Fitting a minibinder to a DUF3887 domain

The chemical problem here is to cover a mixed surface: helices bearing aromatic and aliphatic side chains, and strands where nonpolar residues lie among charges. A binder must bury the greasy parts without leaving polar groups unpaired. The target is a DUF3887 domain-containing protein from Candidatus Marinimicrobia, and the binder has 93 residues. All structures and outcomes are computed, not measured, so every statement about binding is a prediction.

Target sequence: MNRSFIRIFLLMLLLTASQSSCKSDRKNSVFTDLAKDYVLLLVDNEYTKAENLFGSPMRGKMKKGGLELMWNETVSKFGRFKRMISSREERIDKYTIIYIKCDFEVTKLDIKIIYDNKMKVMDFAFIPGENKVGIGKWIDDLLSFSIS

Starting binder: EPFLYLRYRRFYASGNPHYDRAAFRLLYAEDTDETVEATVRAILAVAAENGVTPTPEQIENLRKFAKKMFSLRSDPEGRPEFERLFERFFLRQ

Computed backbone of the complex, before any changes:
């Protein structure tokens, strides 16, 4: 049996199995769709359904009624939810972070949702504006610090 | 009184991906030598972007800092110190 033929055949199999680059133009990942659904559960006051999406660390940290209180505080400060404007996805290690920019009556908020590798919500935050971190000051402060 | 960790532990998305990765890892990453080194590399990337070249001693101090933060995070008695240091360096007052 010719070894060159076997290698060519295996390369041809790898090429056919490696999938074409002409895949769908789909813009959203499954995580983005999950995150949009999570926001809609909050908008619809479906807190039990939203809490069912929590991973174990989040369930252990969240006080009963805590999600409802956080959402109601947000709506009290910024008015009713109006629409989702845009989203982006970031992956850090095994985690997926979705940011959904949302329009509220008073201002725009980013709703940040962190997913584990089992598609469970580990954490979330409502971000009422850009985080203005003085990066130059931050790095100087951190480099001058000695932990013991 | 709201759940303090969710309200005061949120880190802002700073717009700097290296800063955000360092903060994220300290909060959520597994405590391993690999994640310690990745955290230090992210901090060093911010330094490089800002024209700062840390000394070898400063780099070793960053490594000690990351290791200590992971240790404090996992120890129930260490968590108040973890939160104080995280707030000091990664959250606005």
């Amino acid at each position: 049996m010719n070894r060159s033929f076997i290698r060519i055949f295996l390369l041809m199999l790898l090429l056919t199995a490696s999938q074409s680059s002409c895949k769908s133009d789909r813009k959203n990942s499954v995580f983005t769709d999950l995150a949009k659904d999570y926001v809609l559960l909050l908008v619809d006051n479906e807190y039990t359904k939203a809490e069912n999406l929590f991973g174990s660390p989040m369930r252990g940290k969240m006080k009963k009624g805590g999600l409802e209180l956080m959402w109601n505080e947000t709506v009290s400060k910024f008015g009713r939810f109006k629409r989702m404007i845009s989203s982006r996805e970031e992956r850090i290690d095994k985690y997926t972070i979705i940011y959904i920019k949302c329009d509220f009556e008073v201002t725009k908020l980013d709703i940040k949702i962190i997913y584990d590798n089992k598609m469970k919500v580990m954490d979330f935050a409502f971000i009422p504006g850009e985080n203005k971190v003085g990066i130059g000051k931050w790095i100087d402060d951190l480099l001058s610090f000695s932990i013991s | 009184e709201p759940f303090l960790y969710l309200r005061y532990r949120r880190f802002y998305a700073s717009g700097n991906p290296h800063y955000d990765r360092a903060a994220f890892r300290l909060l959520y990453a597994e405590d391993t030598d690999e994640t310690v080194e990745a955290t230090v590399r992210a901090i060093l990337a911010v330094a490089a972007e800002n024209g700062v070249t840390p000394t070898p001693e400063q780099i070793e101090n960053l490594r000690k800092f990351a290791k200590k933060m992971f240790s404090l995070r996992s120890d129930p008695e260490g968590r108040p110190e973890f939160e104080r240091l995280f707030e000091r360096f990664f959250l606005r007052q």

Each candidate makes substitutions in the incumbent, the best binder so far, and is compared with it.

The first candidate combines F11Y, Y12R and R92K, all in loops. Phe11 rests against target Lys112, Tyr12 grazes target Ile127 and Asn131, and Arg92 has no lasting partner. The set is predicted to be neutral, and the starting design stays. Arg12 reaches target Ile127 and Glu130 while Tyr11 only brushes Lys112, so gain and loss may cancel.

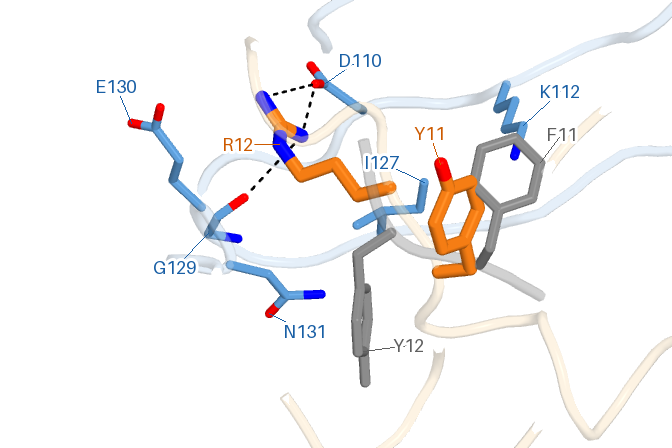
Y12R and F11Y near target Lys112, Ile127 and Glu130, with old side chains gray, new ones orange and target residues blue. Here and below, any dashes link polar atoms that lie close in one sampled model; the description keeps to bonds found in a majority of the models.

Next come A47G, P54G and F89Y. Helical Ala47 touches target Ile139, loop residue Pro54 touches target Leu143, and Phe89 lies against target Asp141, Leu142 and Phe145. The calculation strongly disfavors this candidate. It yields no reliable pose, so contacts cannot explain the result, though the glycines could loosen the binder's fold.

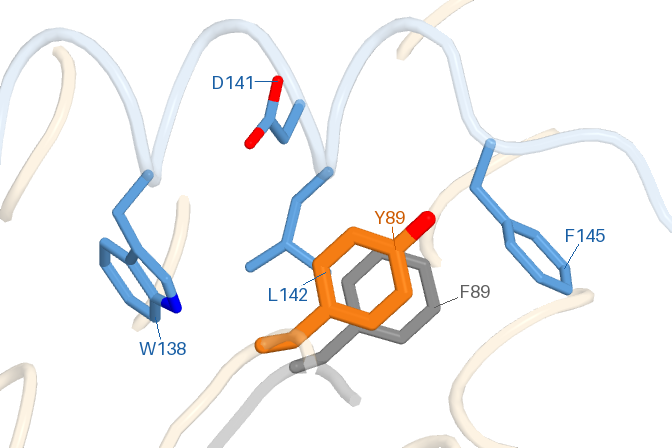
F89Y with target Trp138, Asp141, Leu142 and Phe145.

R10H and D20Q alter a loop arginine that leans on target Ala125 and a helix 2 aspartate with no stable contact. The pair is predicted to stabilize the complex and becomes the incumbent. The pose shifts: His10 meets target Met70 and hydrogen-bonds backbone to backbone with target Phe126, while Gln20 bonds to target Lys112 and touches Ile127. Binder Phe11 gains target Phe78 and Phe126. Backbone pairing and aromatic burial probably outweigh lost contacts with target Val133, but neither substitution can take sole credit.

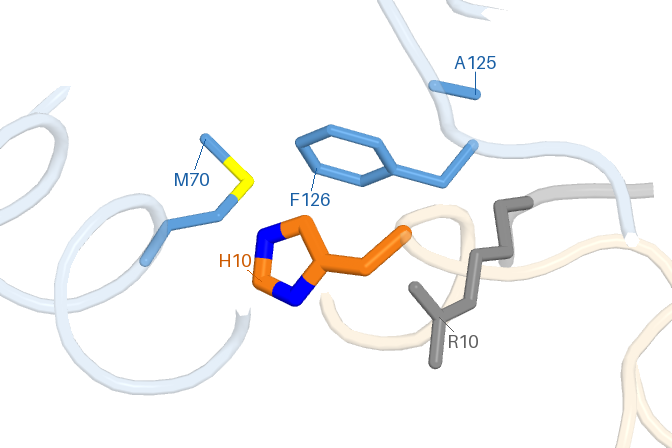
R10H with target Met70, Ala125 and Phe126.

Q58R and L85M change residues in helices 4 and 5 that contact target Leu143 and Phe145, respectively. They are expected to hurt. Both replacements keep those partners, but binder Phe65 loses target Ile147, which hints at disturbed packing nearby.

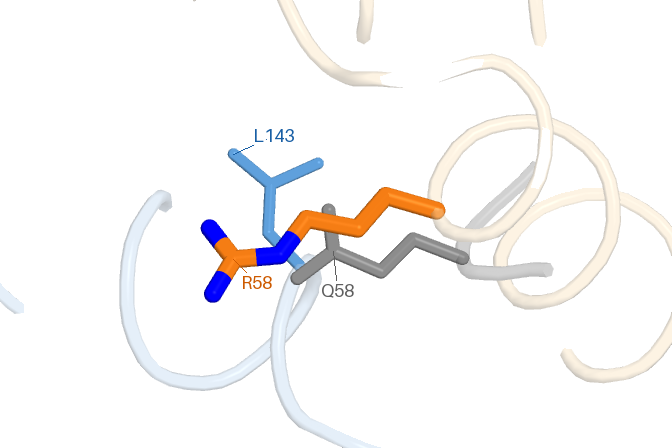
Q58R beside target Leu143.

Y12T and Y28M replace two tyrosines. Tyr12 now covers target Ala125 and Ile127 and pairs with the Phe126 backbone; Tyr28, in helix 2, contacts target Tyr95 and Ile114 and hydrogen-bonds to Asp123. This candidate underperforms in silico. Thr12 merely skims the strand and Met28 retains only Tyr95, so lost ring surface and hydrogen bonds are the likely cost.

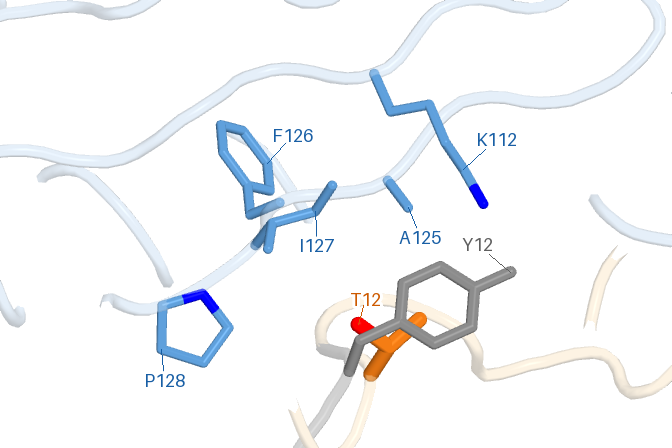
Y12T with target Ala125, Phe126 and Ile127.

F24W enlarges a helix 2 ring seated among target Ile92, Tyr95, Ile97 and Ile114, and P54M replaces the proline against target Leu143. The pair is predicted to destabilize the complex severely. Trp24 loses Ile114, and although Met54 keeps Leu143, binder Ile43 and Leu62 both lose target Leu142. Either added bulk or the missing proline could spoil the fit.

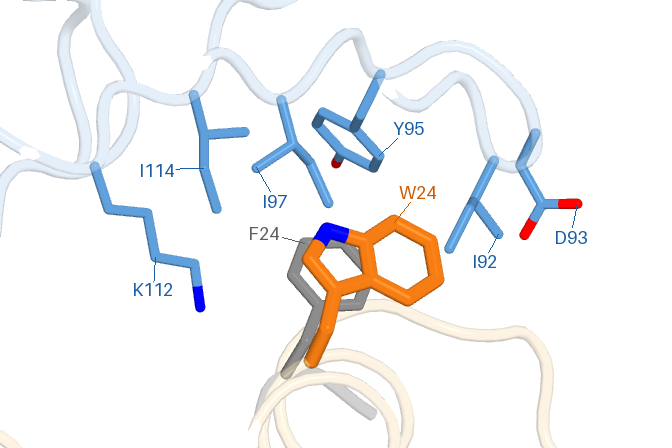
F24W among target Ile92, Tyr95, Ile97 and Ile114.

In E1K, S14D and Q20I, the old residues are a free terminal glutamate, a loop serine grazing target Ile127 and its neighbors, and the glutamine bonded to target Lys112. The combination is predicted to be highly deleterious. Ile20 cannot make that bond, Asp14 scarcely reaches target Lys132, and the pose moves, separating binder His10 and Phe11 from target Phe126. Gln20 may help hold the loop in register.

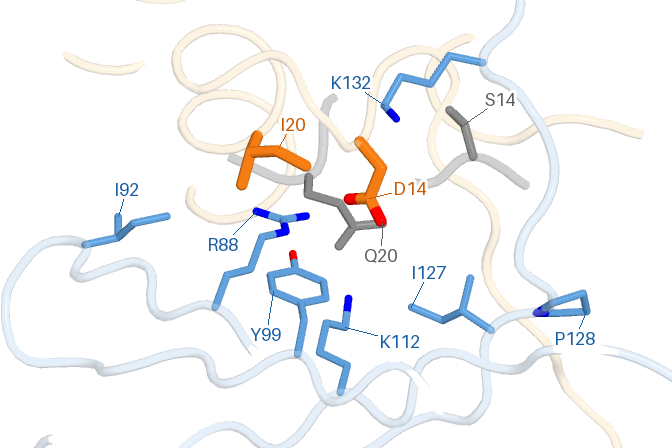
Q20I and S14D near target Ile92, Tyr99, Lys112 and Lys132.

H10F, G15Q and P54L all fall in loops. His10 contacts target Met70 and Phe126, the Gly15 backbone bonds to target Asn131, and Pro54 meets target Leu143. The calculation disfavors them by a wide margin. Phe10 and Leu54 keep those contacts, while Gln15 bonds instead to the backbone of target Ile127 and Pro128. The pose shifts and grip on target Phe145 and Ile147 thins, perhaps because glycine or proline was shaping its loop.

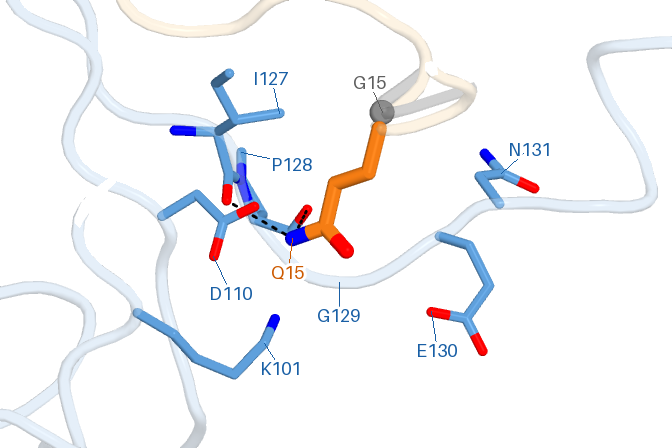
G15Q near target Ile127, Pro128, Gly129 and Asn131.

L4Y and Y5F change helix 1 residues without steady partners, while F90V shrinks a helix 5 ring lying against target Trp138. The set is expected to hurt. Tyr4 stays free and Phe5 finds target Met58 and Met62, but Val90 hardly reaches Trp138, plausibly the greater loss.

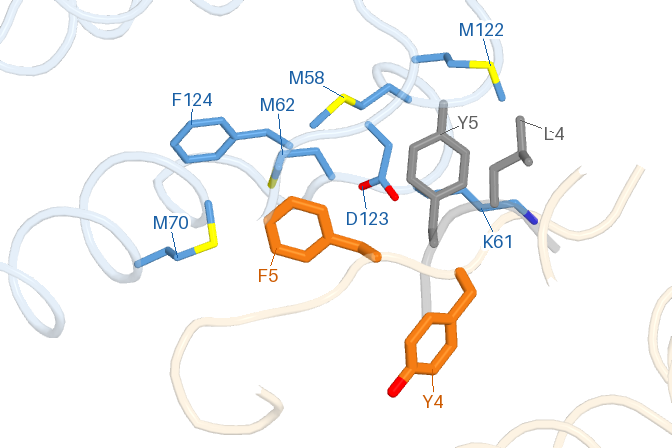
Y5F and L4Y near target Met58, Met62 and Met70.

E1K and Y5F, at positions off the interface, return with F65L, where a helix 4 ring spans target Leu142, Phe145 and Ile147. This candidate underperforms in silico. Lys1 and Phe5 find no partner and Leu65 loses Leu142, suggesting that leucine is too small here.

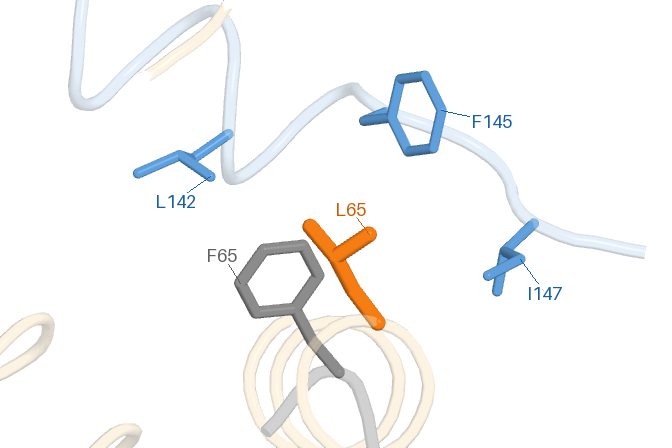
F65L with target Leu142, Phe145 and Ile147.

Y5F, H10K and Q20D replace the unengaged tyrosine, the histidine at target Met70 and Phe126, and the glutamine at target Lys112. They are predicted to destabilize the complex. The pose shifts, Lys10 has no lasting contact, and Asp20 sits near the like charge of target Glu90. Repulsion and lost backbone pairing probably both contribute.

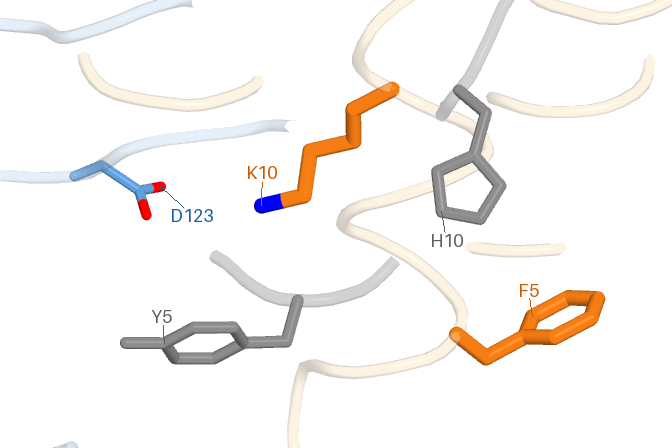
H10K and Y5F near target Asp123, with the old binder laid onto the new pose.

Another candidate carries L4F, Y19F and R92L. Leu4 is unengaged, Tyr19 in helix 2 contacts target Ile135 and Trp138, and Arg92 brushes target Pro128. The set is predicted to be beneficial and becomes the incumbent. Phe4 stays free, Phe19 keeps only Trp138, and Leu92 lies along target Lys132. Binder Phe11 gains target Leu109, and Tyr12 gains target Lys112. A better-seated loop and the removal of a positive charge near a lysine are possible reasons, with no single substitution isolated.

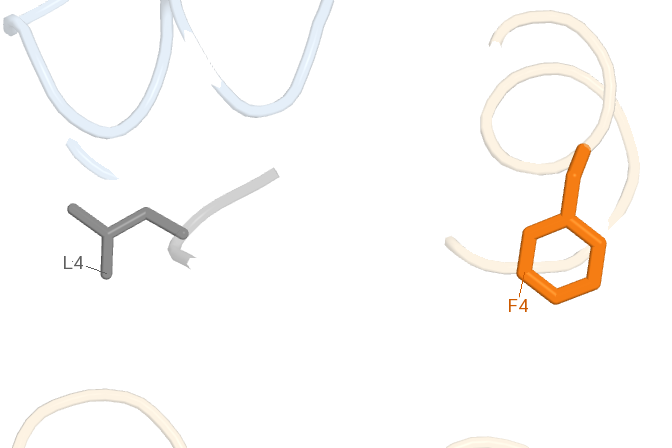
L4F, with the old binder laid onto the new pose and no target residue close enough to draw.

K64E reverses a helix 4 charge at the fringe of target Ile147, and R88W replaces a helix 5 arginine resting on target Phe145. The calculation disfavors the pair. Glu64 remains peripheral and Trp88 makes no steady contact, so the larger ring apparently fails to replace the arginine's packing.

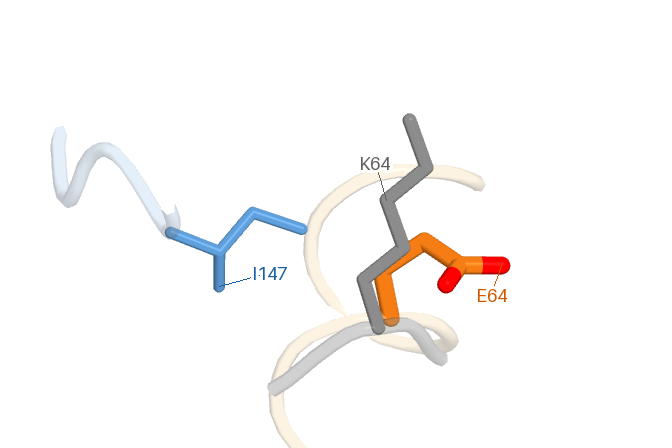
K64E beside target Ile147.

K64R revisits that fringe lysine, alongside F89S at the ring touching target Asp141, Leu142 and Phe145. These are expected to hurt badly. Arg64 gains Ile147, and Ser89 preserves the position's backbone bond to target Trp138, but the ring's packing is gone. That loss likely dominates.

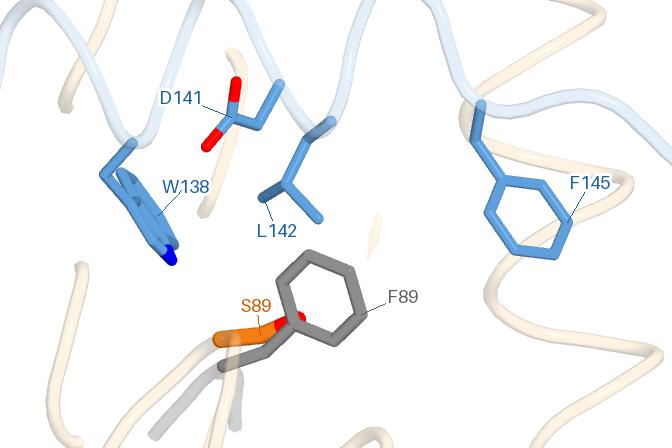
F89S with target Trp138, Asp141, Leu142 and Phe145.

Y12F removes the hydroxyl from a residue touching target Lys112, Ala125, Phe126 and Ile127, while Q20N shortens the amide that bonds to Lys112. The candidate underperforms heavily in silico. In a shifted pose, Phe12 keeps only Ile127, Asn20 has no partner, and the backbone pairing with Phe126 is lost. The loop seems sensitive to hydroxyl, amide reach or both.

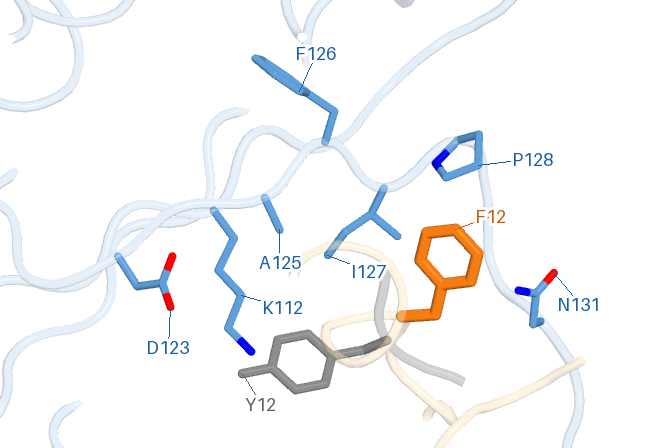
Y12F with target Lys112, Ala125, Phe126 and Ile127.

P2A and N50S change an unengaged helix 1 proline and a helix 3 asparagine against target Ile139. They are predicted to be neutral, so the incumbent stands. Ala2 stays free, and contact with Ile139 thins while binder Phe19 regains target Ile135, possibly compensating.

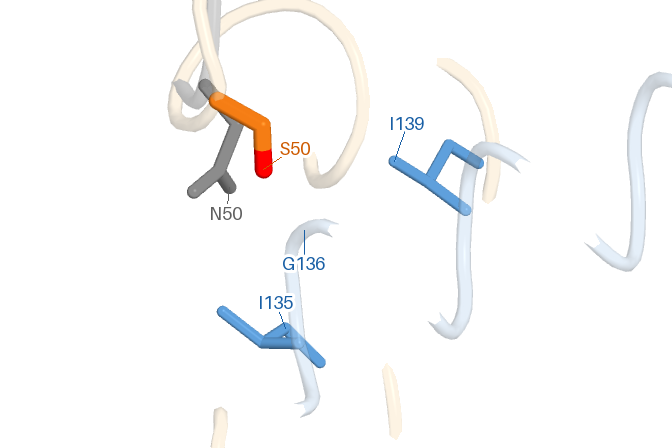
N50S near target Ile135, Gly136 and Ile139.

The best design carries R10H, D20Q, L4F, Y19F and R92L. It far outperforms the start in silico, with a confidently modeled interface.

Final binder: EPFFYLRYRHFYASGNPHFQRAAFRLLYAEDTDETVEATVRAILAVAAENGVTPTPEQIENLRKFAKKMFSLRSDPEGRPEFERLFERFFLLQ

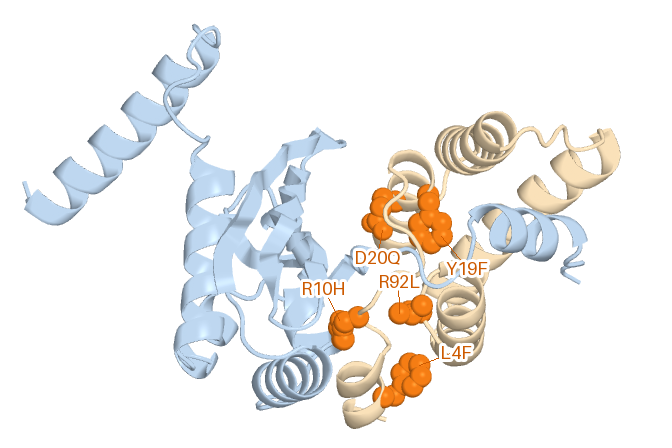
The final complex, with the target pale blue, the binder pale orange and side chains that differ from the start as orange spheres.

The predictions favor a binder that engages both the target's strands and its hydrophobic C-terminal stretch, although every position was tested alongside others. At the strands, binder His10 and Tyr12 pair with the target Phe126 backbone, and Phe11 puts a ring against target Phe78 and Leu109. Position 20 suits a neutral amide long enough to reach target Lys112. Binder Phe24 fits the isoleucine-rich patch, and Tyr28 supplies both a ring and a hydrogen bond to target Asp123.

Target Trp138, Leu142, Leu143 and Phe145 call for nonpolar cover, from the binder's phenylalanines at 19, 65, 89 and 90, supported by Ile43, Leu62 and Pro54. The calculations argue against shrinking the rings at 65, 89 and 90, enlarging Phe24, replacing Pro54, or putting an acid at position 20 near target Glu90. They also suggest that a new peripheral contact is a poor trade for lost core packing or backbone pairing.